# Designing an antibody Fv against an Acinetobacter DUF3969 protein

The target is a DUF3969 family protein from Acinetobacter, possibly just one domain of it. The site is a mostly helical surface with adjoining loops, mixing charged, polar and hydrophobic side chains.

Target sequence: MNNLDLISKLEKIGQLPPERSQDVDDFPLEEFDQHLQSFELPITLEIAKRLIKLSPPSNTGCFGVEWAILHLIESLNVQQLQDLIAHSEQNEVVDLLSIRLKNYLKKNNGEA

Starting Fv: VH: DVQLQESGPSLVKPSQTLSLTCSVTGDSSKFVIWSWIRKFPGNRLEYMGYVWYIKDEDYNPSLKSRISITRDTSKNQYYLDLNSVTTEDTATYYCANRSFKYWGQGTLVTVSA VL: DIVLTQSPATLSVTPGNSVSLSCRASQSIGKFLHWYQQKSHESPRLLIKAGKPAESGIPSRFSGSGSGTDFTLSINSVETEDFGMYFCQQGVMPPGTFGGGTKLEIK

Folding the sequences together gives this model.
Amino acid sequence: MNNLDLISKLEKIGQLPPERSQDVDDFPLEEFDQHLQSFELPITLEIAKRLIKLSPPSNTGCFGVEWAILHLIESLNVQQLQDLIAHSEQNEVVDLLSIRLKNYLKKNNGEA
Amino acid sequence: DVQLQESGPSLVKPSQTLSLTCSVTGDSSKFVIWSWIRKFPGNRLEYMGYVWYIKDEDYNPSLKSRISITRDTSKNQYYLDLNSVTTEDTATYYCANRSFKYWGQGTLVTVSA
Amino acid sequence: DIVLTQSPATLSVTPGNSVSLSCRASQSIGKFLHWYQQKSHESPRLLIKAGKPAESGIPSRFSGSGSGTDFTLSINSVETEDFGMYFCQQGVMPPGTFGGGTKLEIK
Repeated sequence: MNNLDLISKLEKIGQLPPERSQDVDDFPLEEFDQHLQSFELPITLEIAKRLIKLSPPSNTGCFGVEWAILHLIESLNVQQLQDLIAHSEQNEVVDLLSIRLKNYLKKNNGEA
Repeated sequence: DVQLQESGPSLVKPSQTLSLTCSVTGDSSKFVIWSWIRKFPGNRLEYMGYVWYIKDEDYNPSLKSRISITRDTSKNQYYLDLNSVTTEDTATYYCANRSFKYWGQGTLVTVSA
Repeated sequence: DIVLTQSPATLSVTPGNSVSLSCRASQSIGKFLHWYQQKSHESPRLLIKAGKPAESGIPSRFSGSGSGTDFTLSINSVETEDFGMYFCQQGVMPPGTFGGGTKLEIK
């Protein structure tokens, strides 16, 4: 199964629900996580744009599965990450990615 | 509801491997246990690491050379192996889910000759 | 590595009074600072996640504030069940490091 098939399967399952919501009771979380584990790195920006929409809302989580999404997206280069952040609606993964990229850039560029 | 329980030896000799198991019971079909934390005698908590999936584990850098965290999802069990222990590894060991909402009761492990 | 420094190490308070516990991060962690309570012989309990109550059962007297590097846990009108250890944790970089803790004790 290639990355295009994998992202399509994830989209059919839907967005990760907050772990404290009732929606999580019927969500096939193990299947979702197994598909995330099957991606070949690096992913394309286009796949990342689709993945990031599957994040739970800001200030929530889904048993840590949202970090698997973050790790896949972090296979992109810096310019792609900046583009992704600028054009994505806020959610938990966008919030995490933003601060992690900011800290990465500070370390590599130094501060004058 | 969900319950986590740590099990393993309470006493380990220096230079040996500390091996612990975290067992998850209850409504665990949607719950993923990925983390180990320890509490030292001075009340300091240390995050040890977790397993993402089979090929990518995020460990505390100070432990990375001697730690392994693995899982058996068919048994709802998660494992901690800490190699080459010293008396400084004496602590209460907890398993917890990745979001740290659910914690085990903790198991005290003493490293002594 | 992100180092979290909690202060004070011990805070003595008379029940009914309000207190503030401090956590300072060695580098920016945005809003991703979490607070835990651990009472004697209990496992840690997540109180505040990224500045908000972790669940609806968290008493309203607990609140978290701050972003970047400076964070505060406020307890308005401390109750006797609130005494114990309080830890901060960063949620930005694995490992999710903890602060050294603040012991809240009766004055």

Residues are numbered sequentially along each chain, not by an antibody numbering scheme. HC and LC mark the binder's heavy and light chains, and residues without either label belong to the target. Nothing here is measured: all structures and binding outcomes are computed.

## Variant 1

What does HC W52Q+R98L with LC S28M+I29F do to the starting design?

Result: It is a far poorer predicted binder, and the model cannot place it reliably. In the starting design, HC Trp52 rests against target Trp67, Ala68 and His71, and HC Arg98 lies along Gly64 and Trp67. LC Ser28 makes a backbone hydrogen bond to Asn103, while LC Ile29 grazes Ile99. Shrinking both HC side chains may strip the cover from Trp67, but the four edits cannot be judged separately.

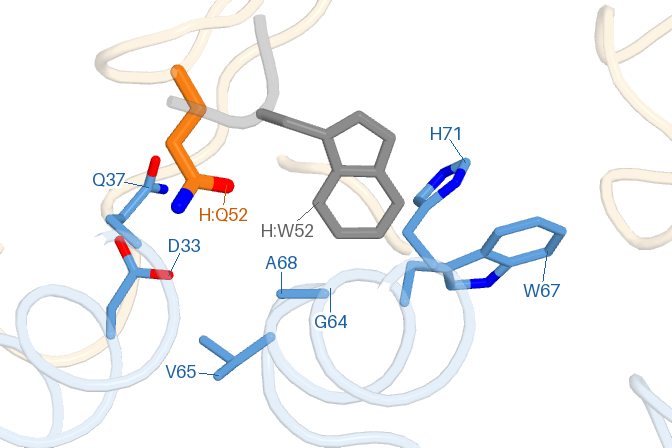
HC W52Q overlaid on the earlier pose near target Trp67, Ala68 and His71, with the old side chain gray, the new one orange and target residues blue. Here and below, any dashes link polar atoms that lie close in one sampled model; the text follows the consensus of the predictions, so the two can differ.

## Variant 2

How does HC F31L+Y53R with LC I29S+G30W fare?

Result: Predicted binding is far poorer, with no dependable pose. The edits remove the aromatic rings that HC Phe31 sets against target Phe63 and HC Tyr53 against Gln37. They also swap a large side chain for a small one, and a glycine for a very large one, where CDR-L1 skims Ile99. Lost packing or a distorted loop could be responsible.

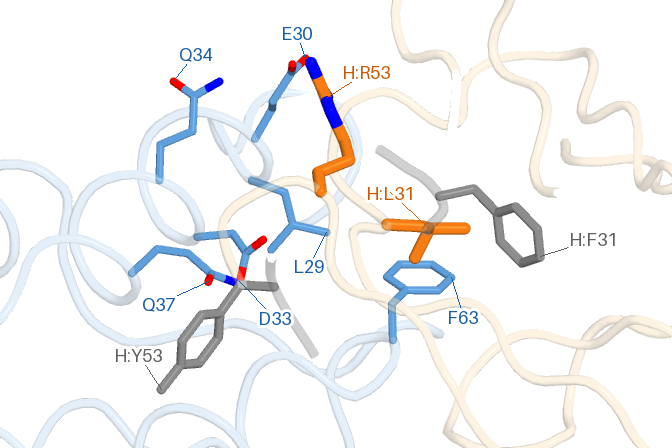
HC F31L+Y53R overlaid on the earlier pose, with target Glu30, Gln37 and Phe63.

## Variant 3

What follows from HC K30R+D56G?

Result: This variant is a far poorer predicted binder and finds no convincing placement. HC Lys30 in the running best touches target Val24 and Leu29 and forms a salt bridge with Asp25. Arginine keeps that charge, and HC Asp56 has no lasting target contact, so the contacts do not explain the size of the loss.

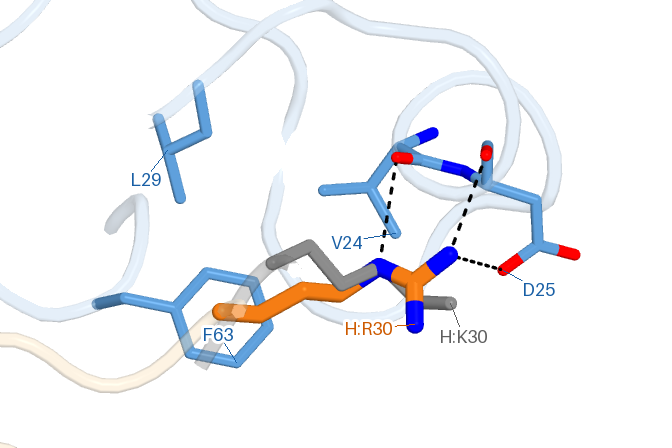
HC K30R with target Val24, Asp25, Leu29 and Phe63.

## Variant 4

What is the effect of HC W34I with LC G30P?

Result: Again the predicted binder is far poorer, and its pose is uncertain. HC Trp34 makes no stable contact with the target, and LC Gly30 only brushes Ile99. The cause may lie within the Fv, since tryptophans often support a domain's core and proline forbids many backbone shapes open to glycine.

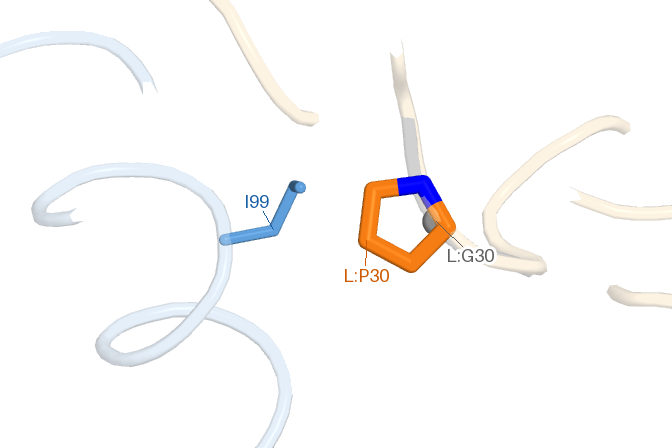
LC G30P overlaid on the earlier pose beside target Ile99.

## Variant 5

How does HC K101E with LC P94E compare?

Result: It is a better predicted binder and becomes the running best. HC Lys101 holds a positive charge near target Arg20, and glutamate turns that repulsion into a salt bridge, although it also sits near the like-charged Glu19. LC Glu94 keeps the proline's contact with Trp67 and adds a hydrogen bond to His71.

Nearby, HC Ile54 gains contact with Gln37 while HC Trp52 leaves Trp67. Both new polar pairings plausibly help, but neither edit is tested alone.

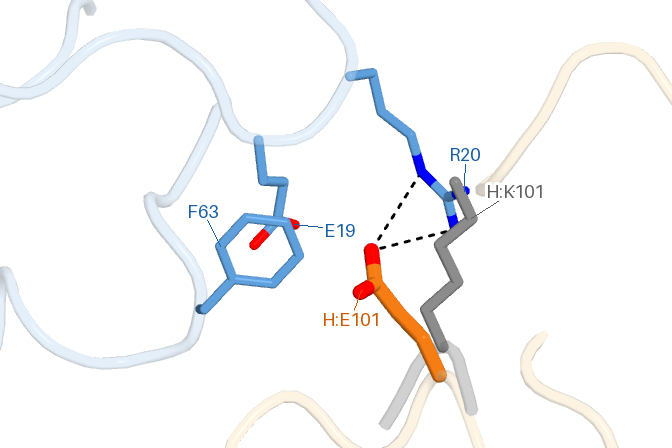
HC K101E with target Glu19, Arg20 and Phe63.

## Variant 6

What does HC V32Y do on this background?

Result: Predicted binding is essentially unchanged, and the edit is set aside. The valine in CDR-H1 only just reaches target Glu30, Asp33 and Val65, whereas tyrosine settles against Leu29 and Glu30. The ring evidently fits, but the added contact brings no clear advantage.

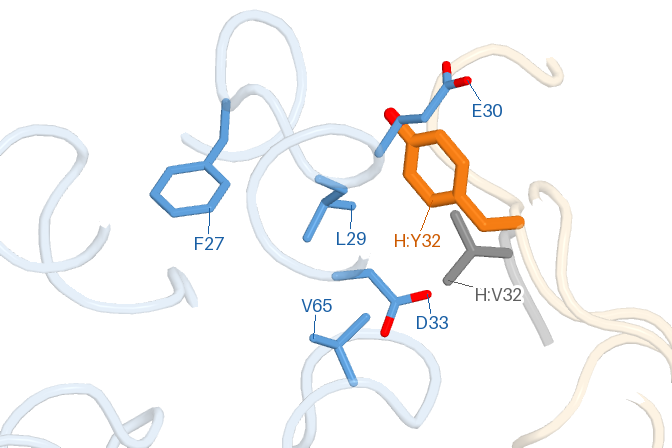
HC V32Y with target Leu29, Glu30, Asp33 and Val65.

## Variant 7

What happens with LC F32Y?

Result: It is about level with the running best, which stays in place. LC Phe32 lies across target Asp95, Leu96 and Ile99. Tyrosine preserves this packing and adds a hydrogen bond to Glu92. The new bond may do little more than repay the cost of drawing two polar groups out of water.

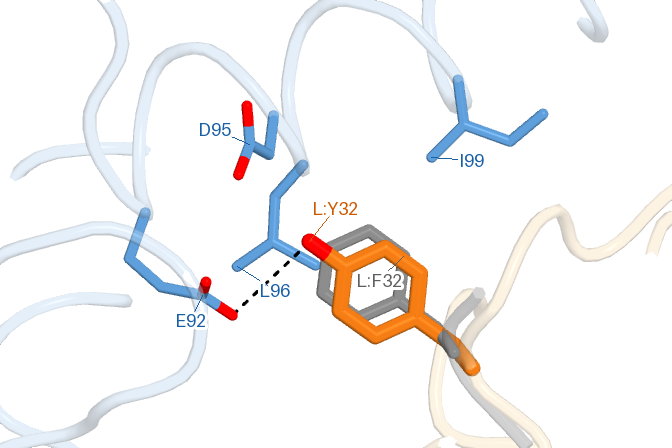
LC F32Y with target Glu92, Asp95, Leu96 and Ile99.

## Variant 8

What comes of HC F31Q+I54S with LC F32L+E94S?

Result: A far poorer predicted binder emerges, without a trustworthy pose. All four original residues touch the target: HC Phe31 at Phe63, HC Ile54 at Gln34 and Gln37, LC Phe32 at Asp95, Leu96 and Ile99, and LC Glu94 at Trp67 and His71. Each replacement is smaller, so several patches probably weaken together.

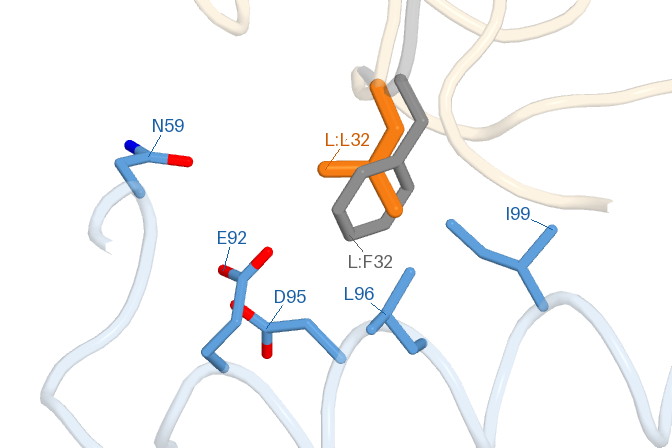
LC F32L with target Asp95, Leu96 and Ile99.

## Variant 9

Where does HC W52S+D58A+E101S with LC F32Y land?

Result: The prediction hardly moves, and the running best is kept. Serine at HC 52 gives up the tryptophan's contacts with target Gln37 and Ala68, and serine at HC 101 loses the Arg20 salt bridge. HC 58 stays off the target, and HC Ile54 slips away from Gln37.

In return, LC Tyr32 hydrogen bonds to Glu92 and the Leu96 backbone, and HC Glu57 bonds to His71. Gains may offset losses. In this combination, at least, neither HC Trp52 nor the salt bridge is indispensable.

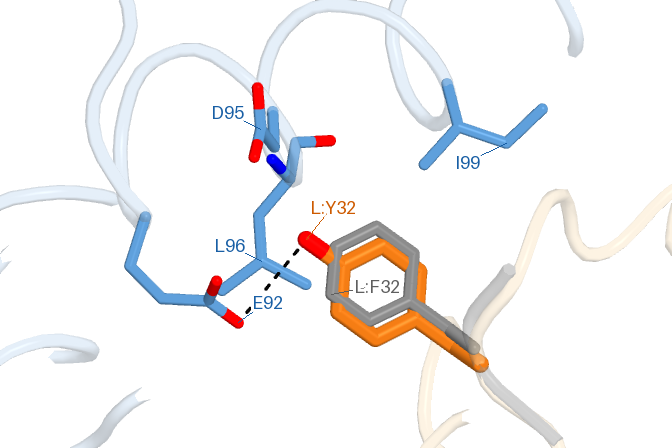
LC F32Y with target Glu92, Asp95, Leu96 and Ile99.

## Variant 10

How does HC V32T+D56E with LC Q27G+F32I perform?

Result: It is a poorer predicted binder. LC Ile32 still meets target Leu96 and Ile99 but lacks the ring's contact with Asp95. HC 32 remains marginal, HC 56 stays clear of the target, and LC Gly27 loses a faint touch on Asn103 and Lys107.

The interface also shifts. LC Glu94 trades Trp67 for a salt bridge with Arg100, LC Met93 meets Arg100 and Asn103, and HC Glu101 loses its bridge to Arg20. Removing the ring may drive this, though no variant isolates it.

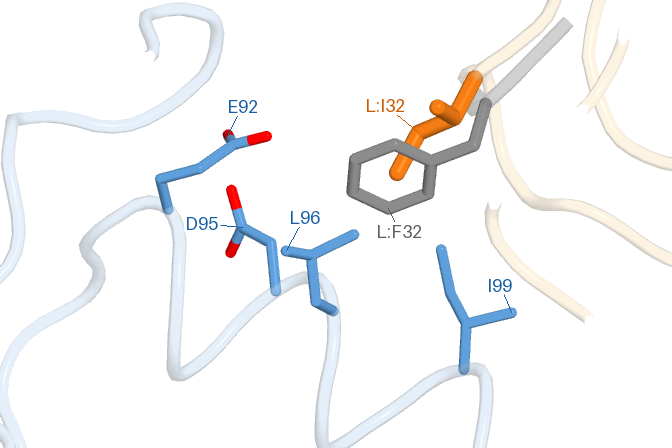
LC F32I with target Asp95, Leu96 and Ile99.

## Variant 11

What is the outcome of HC Y53K with LC K31T?

Result: Predicted binding stays about the same, and neither edit is adopted. HC Tyr53 hydrogen bonds to target Glu30 in the running best, while lysine finds no regular partner. LC Thr31 merely brushes Asn59, giving up the lysine's hydrogen bond there and its salt bridge with Asp95. Such polar links may be worth little when water can replace them.

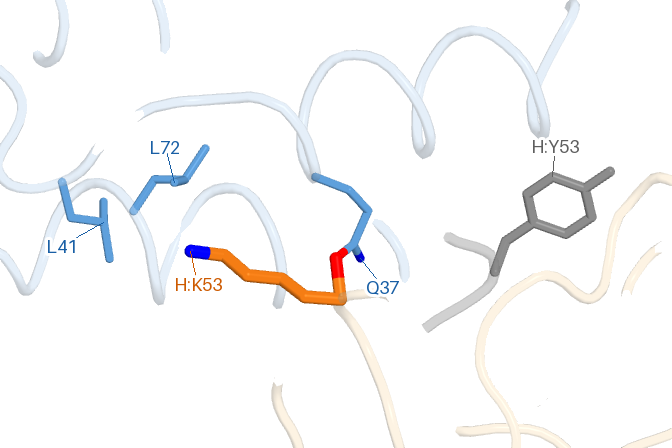
HC Y53K, with the old binder overlaid on the new pose, near target Gln37, Leu41 and Leu72.

## Variant 12

What about HC R98L+E101K with LC Q27K+I29D?

Result: This is a far poorer predicted binder, with no reliable docked arrangement. Lysine at HC 101 restores the positive charge that faced target Arg20, and leucine shortens the side chain lying along Gly64 and Trp67. LC Lys27 adds a positive charge near Lys107, while LC Asp29 puts a charge where isoleucine probably anchors CDR-L1. Variant 1 also contains HC R98L, but both variants alter LC 29 too, so the blame remains unassigned.

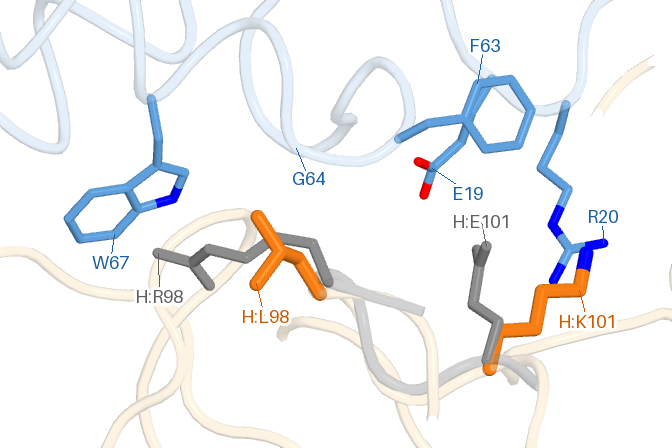
HC R98L+E101K overlaid on the earlier pose, with target Glu19, Arg20, Gly64 and Trp67.

## Variant 13

What does LC M93D do?

Result: The edit gives a better predicted binder and is carried into the running best. Methionine in CDR-L3 grazes target Arg100 and Lys107, and aspartate grazes only Arg100, with no salt bridge. Elsewhere, HC Trp52 returns to Trp67 and LC Lys52 meets Asn59. Local contacts do not account for the gain, but longer-range attraction to this basic patch is a reasonable inference.

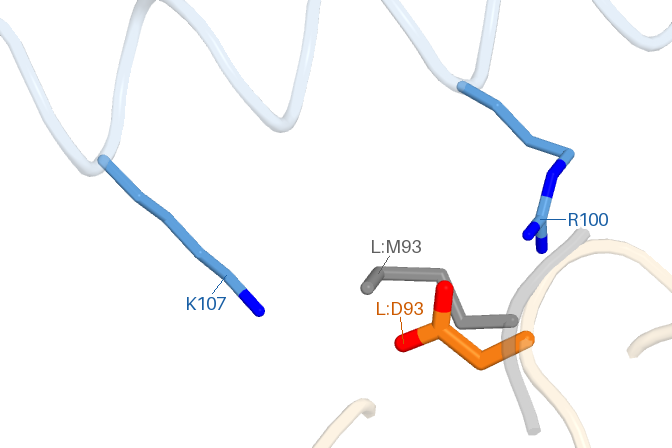
LC M93D with target Arg100 and Lys107.

## Variant 14

How does HC Y50N with LC G91Y turn out?

Result: As a predicted binder it is poorer than the running best. HC Asn50 loses the tyrosine's light touch on target His71. LC Tyr91 presses against Trp67, which glycine scarcely reaches, but LC Glu94 loses both its Trp67 contact and its hydrogen bond to His71. The new ring may displace a more useful neighbor, although the HC edit could contribute.

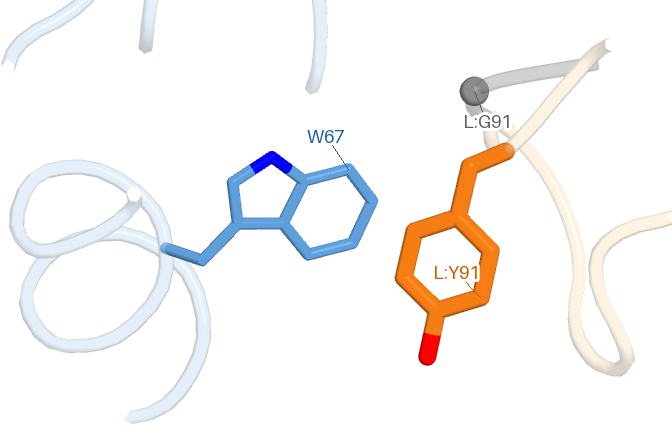
LC G91Y beside target Trp67.

## Variant 15

What results from HC V32Y+R98F with LC I29V+F32Y?

Result: It is a better predicted binder, and all four edits enter the running best. HC Tyr32 keeps the contacts valine now has with target Glu30 and Asp33, reaches Leu29, and hydrogen bonds to the Glu30 backbone. HC Phe98 takes over arginine's place against Gly64 and Trp67, offering a flat, uncharged surface. LC Tyr32 retains its packing and bonds to Glu92 and the Leu96 backbone. LC Val29 still just skims Ile99, and LC Lys52 leaves Asn59.

Each tyrosine is neutral alone on an earlier background, so the gain may come from the other edits or from the combination.

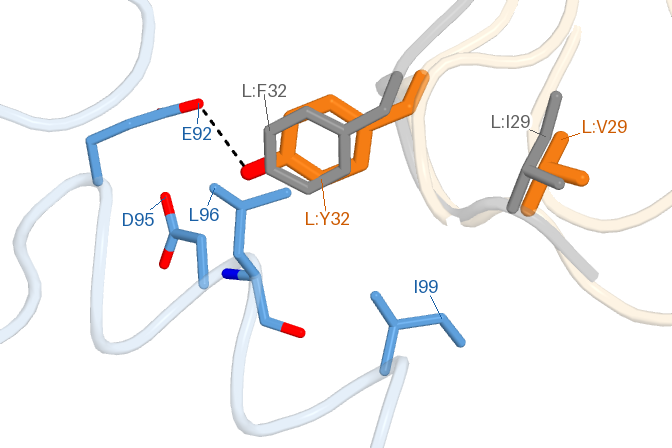
LC I29V+F32Y with target Glu92, Asp95, Leu96 and Ile99.

## What this target wants

Variant 15 is the overall best, a far better predicted binder than the start, with a confidently modelled interface. It carries HC V32Y+R98F+K101E and LC I29V+F32Y+M93D+P94E.

Final Fv: VH: DVQLQESGPSLVKPSQTLSLTCSVTGDSSKFYIWSWIRKFPGNRLEYMGYVWYIKDEDYNPSLKSRISITRDTSKNQYYLDLNSVTTEDTATYYCANFSFEYWGQGTLVTVSA VL: DIVLTQSPATLSVTPGNSVSLSCRASQSVGKYLHWYQQKSHESPRLLIKAGKPAESGIPSRFSGSGSGTDFTLSINSVETEDFGMYFCQQGVDEPGTFGGGTKLEIK

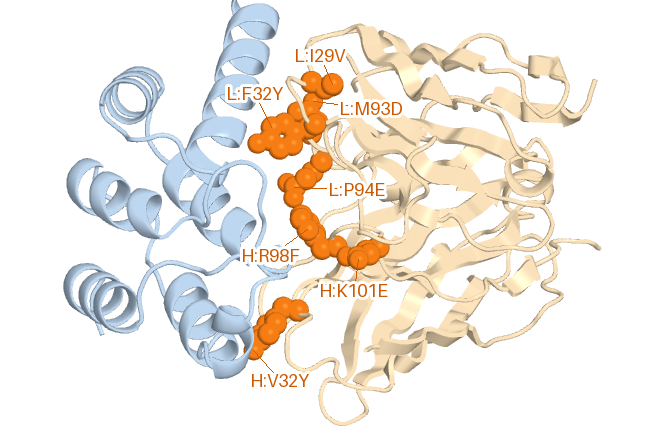
The final complex, with the target pale blue, the binder pale orange and side chains that differ from the start as orange spheres.

The predictions favor aromatic side chains across the interface: HC Phe31 against target Phe63, HC Tyr32 against Leu29, Glu30 and Asp33, HC Phe98 against Gly64 and Trp67, and phenylalanine or tyrosine at LC 32 against Asp95, Leu96 and Ile99. Most of this evidence comes from combined edits.

They also favor acids at HC 101 near Arg20, LC 94 near His71 and LC 93 near Arg100, the last being the only edit shown to help alone. LC Ser28, LC Ala54 and LC Val92 keep their backbone hydrogen bonds to Asn103, Arg20 and Arg100. HC 52, HC 53 and LC 31 appear more forgiving.

The predictions argue against positive charge facing Arg20, losing the rings at HC 31 or LC 32, and added bulk at LC 91. They also suggest keeping a branched hydrophobic residue at LC 29 and glycine at LC 30, and treating positions such as HC Trp34 with care even though they make little target contact.